Client: The target is the chemotaxis protein CheW from Litoribrevibacter: MAENNSDGQWLSFIIADECYVHDVTYIKSIVLYDVPQEVPGAIDGMEGILNVRGEAISIFSGRRVLGIPAGEPNDQWRIILFDYPGGSFGIIVDAVDSLVNFSERDIDRNSQQSESELIQGTIHFDQRLMIVLDCGKACVRWLNE

The starting minibinder is: MSSSKNRKIEVLARKDGEEAPLRVEVFVKNGFLFIAGRNIETGDLSIARVESDEFPESLEELKRIMAEEGFTVLEILAVQ

Predicted starting complex, target first:
Amino acid sequence: MAENNSDGQWLSFIIADECYVHDVTYIKSIVLYDVPQEVPGAIDGMEGILNVRGEAISIFSGRRVLGIPAGEPNDQWRIILFDYPGGSFGIIVDAVDSLVNFSERDIDRNSQQSESELIQGTIHFDQRLMIVLDCGKACVRWLNE
Amino acid sequence: MSSSKNRKIEVLARKDGEEAPLRVEVFVKNGFLFIAGRNIETGDLSIARVESDEFPESLEELKRIMAEEGFTVLEILAVQ
């Protein structure tokens, strides 16, 4: 069956055994995990900076920004690079899973609380509960902390 | 296949520096042409994007764009 809704493309990924999805619109690329270079005065959640093709990119820990205990790096860890109009940043995730298609109408936003701009809701897709994230909405607050 | 739906093509492609090919989806979203694929041996996912409001008009143009992003098209798997 052909998939006919490319504007509903989402990247699924794993942080601490939970499945998350993010709209692909502002995802630039996915790179292998590398230890970010620490910077003085880094805000909470920021691990440091990586130089990616000559550009210094702020790298945040997905675990830390979600309030999850630190894990041990392994060969499944990846960094998702986002490029928003307001700036670029990377998010460390435990693993990248797949591209998935679903309609925004299927997202359960009633579980959304105004306390978190990062979590947008949940969706049951392919027998899995996935947590919908919007890292772009959260990044301004992270940068202003 | 309708002109009112987003275009998508699936290809087998080789990414520079990787031995095994990828199954790649190419589609337009919000002013970008996305090249997103999974290496068939390692399972690693790759994403690249290029500014474009429209799907390329020809396969040859698509191949040139993908080659600039480090993907060599090997085979067309599906057109949507």

Consultant: The structures and the binding verdicts drawn from them are all computed, not measured.

Client: The first step changes the binder's K to E at position 29 and R to I at 49. K29 pairs with target D23 and hydrogen-bonds to Q9's backbone; R49 pairs with target D83 and bonds to the T25 and D83 backbones. Does this strengthen or weaken the predicted complex?

Consultant: It weakens it, and no reliable pose emerges. Removing both positive partners of target aspartates probably hurts. The starting design remains the template, our best so far.

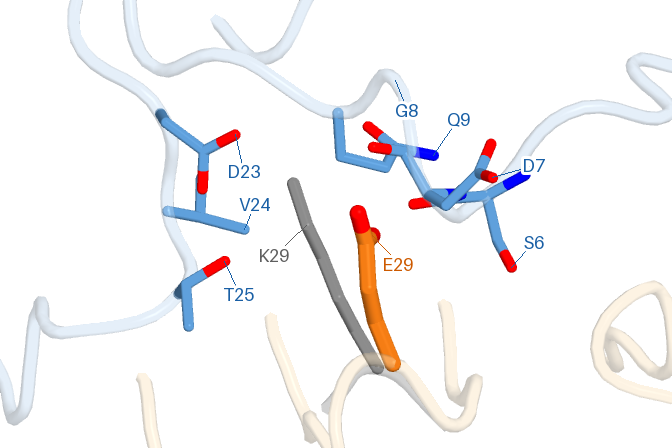
K to E at 29, overlaid on the earlier pose near target Q9, D23 and T25, with old side chain gray, new orange and target blue. These views use one predicted model apiece and draw its polar contacts as dashes; only those that persist from model to model count as bonds in the text.

Client: Is D to F at position 44, where aspartate forms a salt bridge with target R78, harmful or helpful?

Consultant: Harmful, the prediction says, and the binder's placement becomes uncertain. This lone change suggests that R78 favors a negative partner over a bulky, neutral ring.

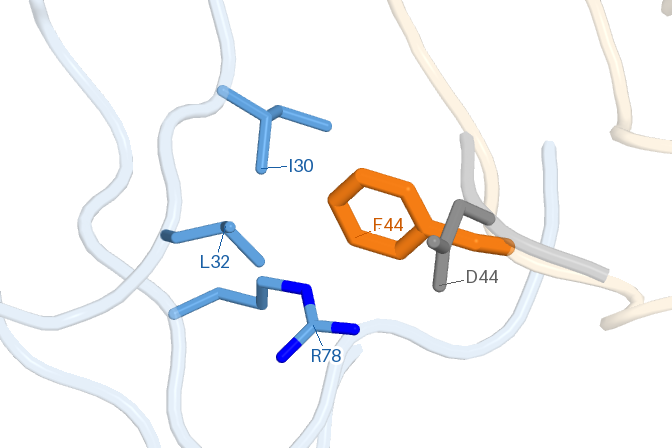
D to F at 44, near target I30, L32 and R78.

Client: Take K to S at position 5, K to S at 29 and D to A at 44. K5 has no lasting contact; the others pair with target D23 and R78. Is the expected effect on affinity positive, negative or null?

Consultant: Negative, without a dependable pose. Short, neutral side chains cannot make either salt bridge, a plausible cause.

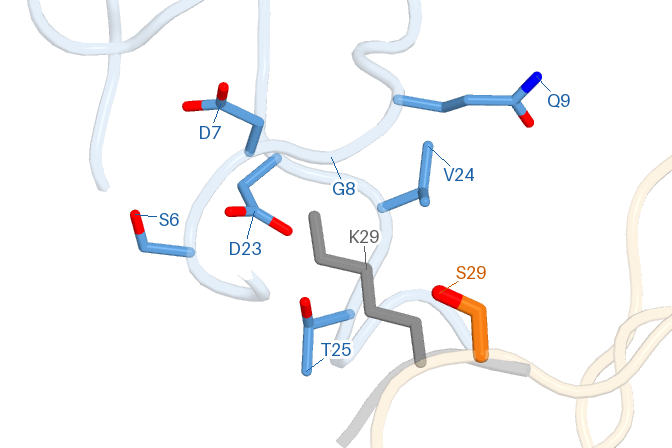
K to S at 29, near target Q9, D23 and T25.

Client: What about E to R at position 25, which grazes target L99, and F to Y at 34, which rests against target V24 and T25? Tighter, looser or the same?

Consultant: Predicted looser, with no settled arrangement. Either the reversed charge or the added hydroxyl could be responsible.

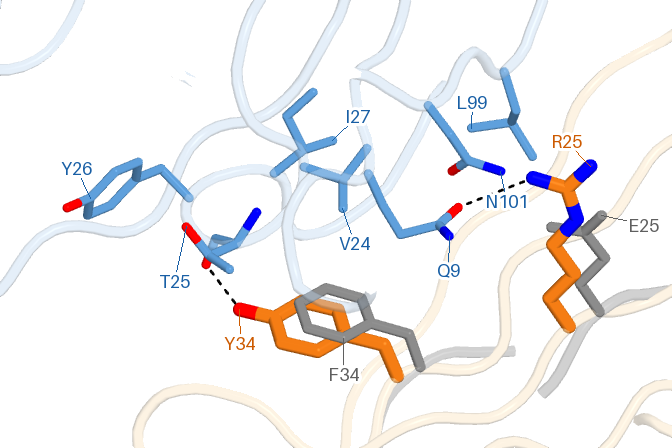
F to Y at 34 and E to R at 25, near target V24, T25 and L99.

Client: Now K to N at position 29, F to Q at 34 and Q to L at 80. The old residues meet target D23 and Q9, V24 and T25, and A2, respectively. An upgrade?

Consultant: No, a predicted downgrade, and the pose is unresolved. Losing both a charge pair and an aromatic surface may explain it.

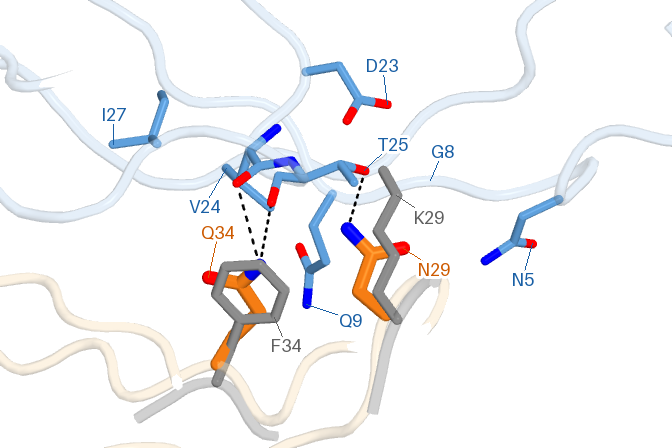
K to N at 29 and F to Q at 34, near target D23, V24 and T25.

Client: Does E to Q at position 25, brushing target L99, with F to L at 55, which lacks regular contact, strengthen or weaken the complex?

Consultant: Neither, as modelled, so the template stays. Q25 still brushes L99 and L55 remains uninvolved. The negative charge at 25 appears dispensable.

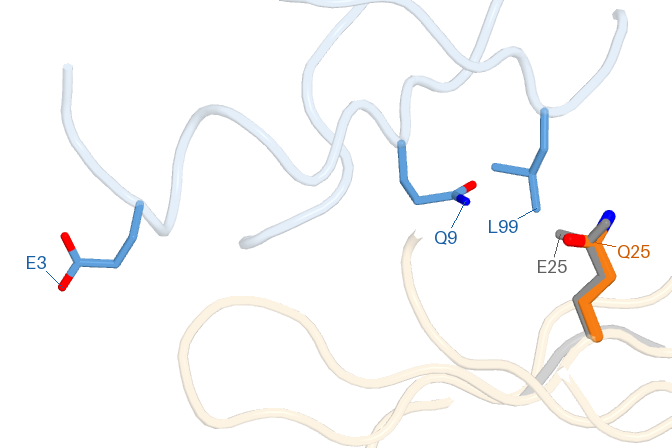
E to Q at 25, near target E3, Q9 and L99.

Client: Consider R to K at position 38, which hydrogen-bonds to target D97's backbone, and S to Q at 46, which has no stable contact. Harmful or helpful?

Consultant: Helpful in the prediction, making this the new template. K38 keeps the bond, since lysine is also a donor, and Q46 stays free. Binder K29 gains contact with target T25 but loses its Q9 bond, F34 leaves target V24, and R49 loses its T25 bond. These shifts don't clearly explain the gain.

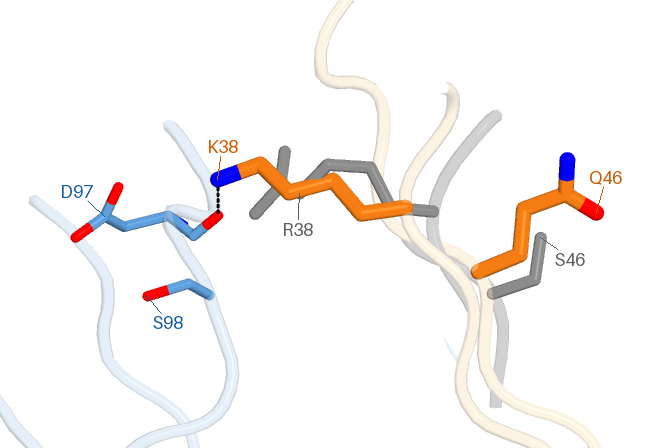
R to K at 38 and S to Q at 46, near target D97 and S98.

Client: What is the effect on affinity of M to L at position 1, a loop residue with no persistent target contact?

Consultant: Positive, as computed, and it is carried forward. The leucine makes no lasting contact either, so the interface offers no explanation.

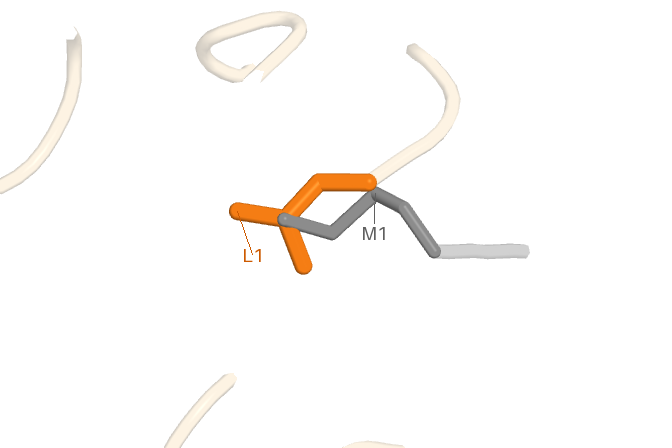
M to L at 1, with no target residue close enough to draw.

Client: Give a verdict on T to S at position 42, F to Y at 71 and I to V at 76, none regularly touching the target.

Consultant: Predicted tighter, and all three enter the template. They still don't engage the target. An effect on the binder's own loop or strand packing is conceivable, but no single change can take credit.

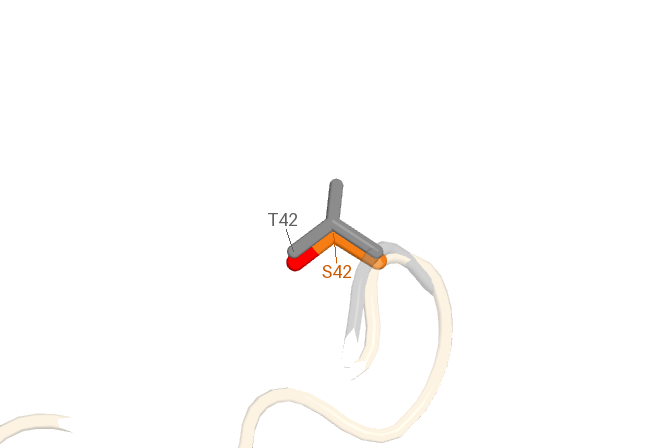
T to S at 42, with no target residue in range.

Client: Is S to D at position 4, N to R at 6 and D to E at 44 an upgrade? S4 skims target N5, N6 is unengaged, and D44 pairs with target R78.

Consultant: No, a modelled downgrade. D4 drops its contact, R6 lies against target S6, and E44 keeps the salt bridge, while binder L45 leaves target I30. The longer acid might nudge its strand, though the loop changes could matter too.

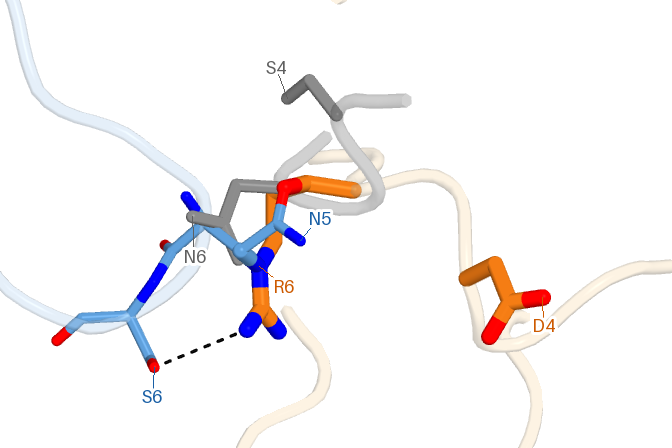
N to R at 6 and S to D at 4, near target N5 and S6.

Client: Does E to Q at position 10, in a strand, with K to I at 63, in the helix, strengthen or weaken the complex? Neither holds a target contact.

Consultant: It weakens the predicted complex greatly. Neither replacement engages the target, so contacts don't account for it. Perhaps those charges support the binder's fold.

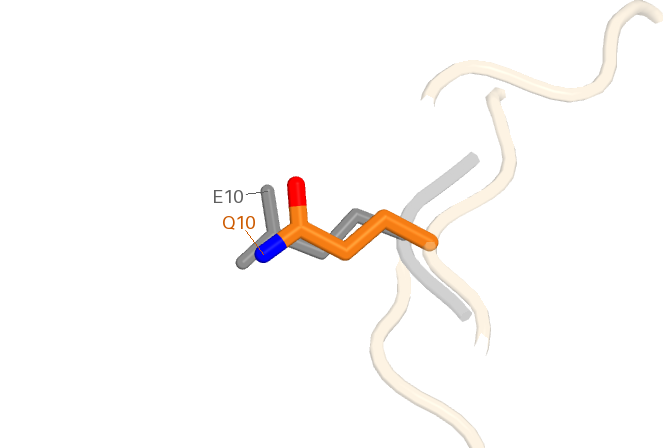
E to Q at 10, with no target residue nearby.

Client: Next, F to Y at position 27 and N to Q at 30. F27 nestles against target Q9, V24 and L99, and N30 against target T25. Harmful or helpful?

Consultant: Very harmful, by prediction. Y27 hydrogen-bonds to Q9 but gives up V24 and L99. Q30 and binder R49 gain bonds to T25, while binder K38 loses target D97 and L45 loses target I30. The new hydrogen bonds apparently cannot repay the lost contacts, most of them hydrophobic.

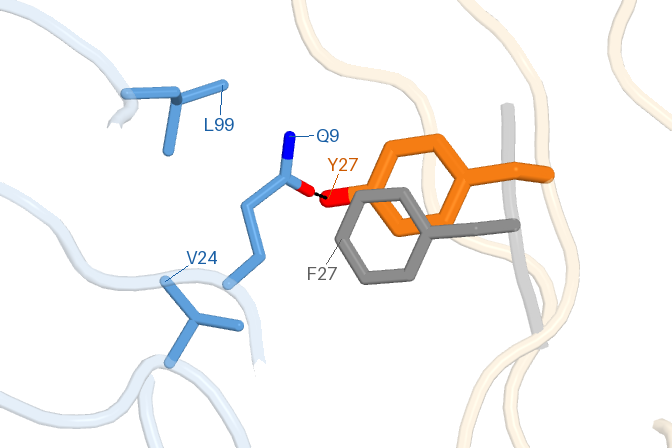
F to Y at 27, near target Q9, V24 and L99.

Client: How is affinity affected by R to K at position 14, which has no steady partner, and A to V at 36, which touches target L99?

Consultant: Positively, in the model, and both join the template. K14 stays unengaged and V36 keeps L99. Binder E25 now sits against L99 too, although L45 loses target I30. Valine suits strands and may cover the leucine more fully, but it isn't tested alone.

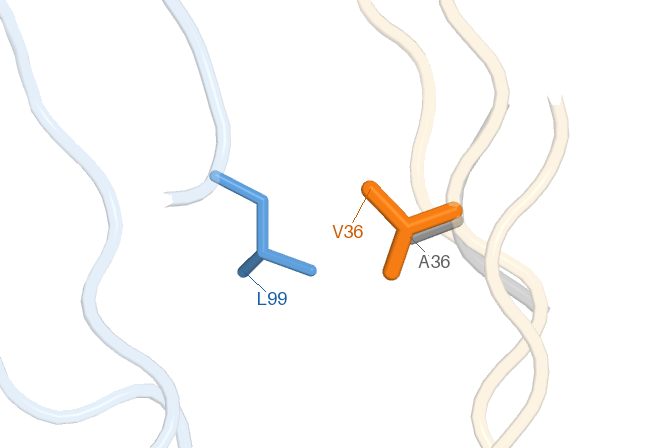
A to V at 36, beside target L99.

Client: Your verdict on V to I at position 50 and E to R at 54, both without consistent target contact?

Consultant: Looser, by computation. Neither engages the target, and binder K29 even regains its bond to target Q9's backbone. The contacts leave this decline unexplained.

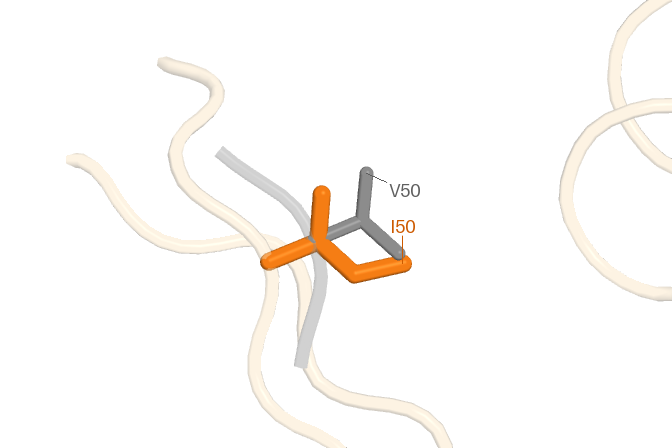
V to I at 50, with no target residue close by.

Client: Is F to H at position 27 with L to I at 45 an upgrade? F27 covers target Q9, V24 and L99; L45 lies against target V96 and S98.

Consultant: No, a large predicted downgrade, with no trustworthy pose. Histidine is more polar and isoleucine branches nearer the backbone, so either could spoil the hydrophobic fit.

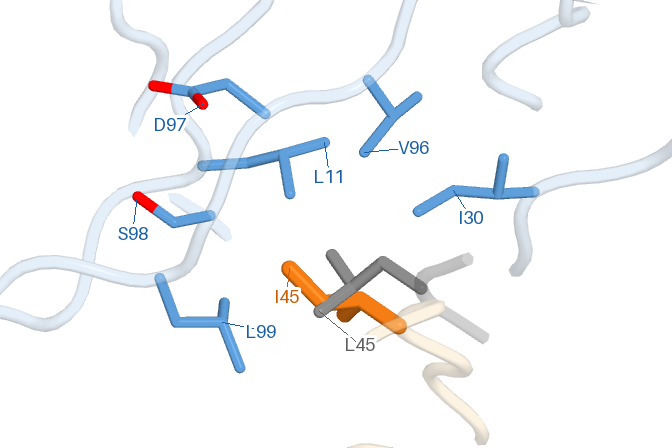
L to I at 45, near target L11, I30, V96 and S98.

Client: Does E to D at position 25 with R to K at 49 strengthen or weaken the complex? E25 touches target L99; R49 leans on target K28 and pairs with D83.

Consultant: It weakens it sharply in the prediction. D25 keeps L99 and binder L45 gains target L11, but K49 trades K28 and D83 for backbone bonds to target T25 and I27. Arginine's reach and broad charged tip may be what secure D83.

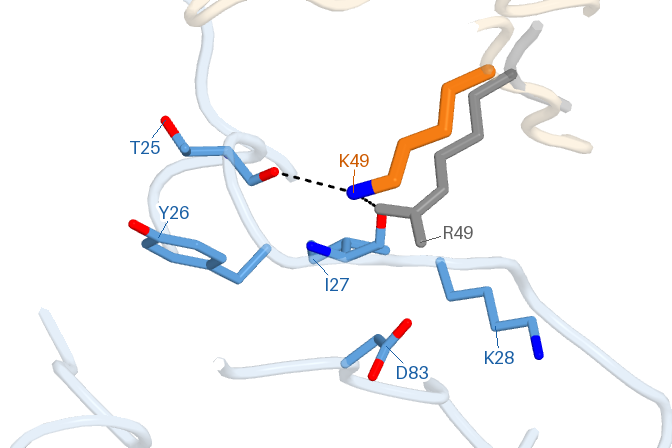
R to K at 49, near target T25, I27, K28 and D83.

Client: Is F to A at position 27 with I to L at 47 harmful or helpful? F27 contacts target Q9, V24 and L99, and I47 meets target I30.

Consultant: Predicted to be very harmful, leaving the placement unclear. Alanine removes the ring, probably uncovering that patch, while leucine may fit I30 differently.

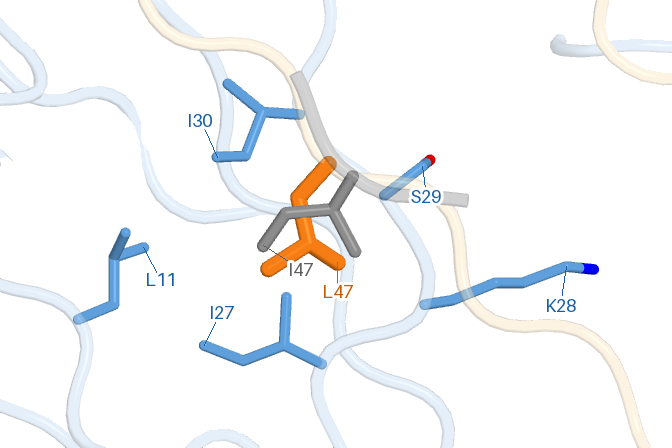
I to L at 47, near target L11, I27 and I30.

Client: What is the effect on affinity of D to E at position 44, target R78's partner, with R to H at 49, which meets target K28 and D83?

Consultant: Strongly negative, as computed, with no convincing pose. E44 kept its salt bridge earlier, so suspicion falls more on histidine, which is short and mostly uncharged.

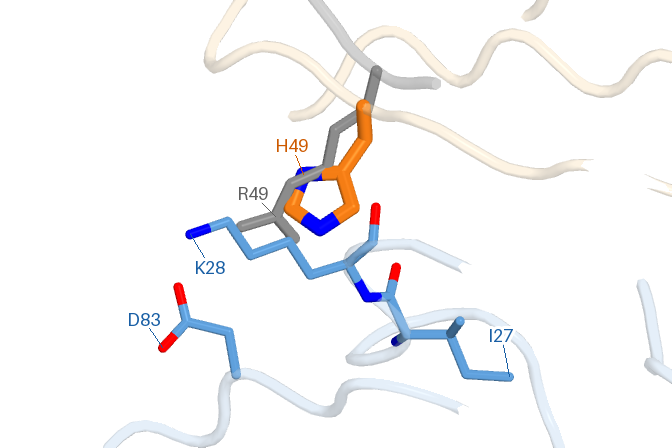
R to H at 49, near target I27, K28 and D83.

Client: Which design is best overall?

Consultant: The template holding L1, K14, V36, K38, S42, Q46, Y71 and V76. It has a confidently modelled interface and far better predicted binding than the start: LSSSKNRKIEVLAKKDGEEAPLRVEVFVKNGFLFIVGKNIESGDLQIARVESDEFPESLEELKRIMAEEGYTVLEVLAVQ

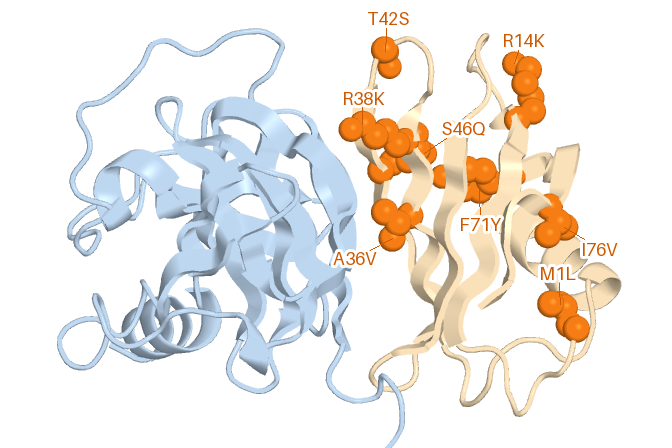
The final complex, target pale blue and binder pale orange, with changed side chains as orange spheres.

Client: What does this target want from a binder?

Consultant: The predictions favor hydrophobic packing along the binder's strands, supported by matched charges. Binder F27 covers target Q9, V24 and L99, with V36 and E25 also against L99. Leucine at 45 meets target V96 and S98, and isoleucine at 47 meets target I30. The favored salt bridges join binder K29 to target D23, D44 to R78, and R49 to D83. Binder K38 donates a hydrogen bond to target D97's backbone, and N30 rests on target T25.

They disfavor removing those charges, shortening R49, or making position 27 smaller or more polar, though most of that evidence comes from combined changes. Extra hydrogen bonds are no guarantee of improvement, and positions without target contacts can move predicted binding either way.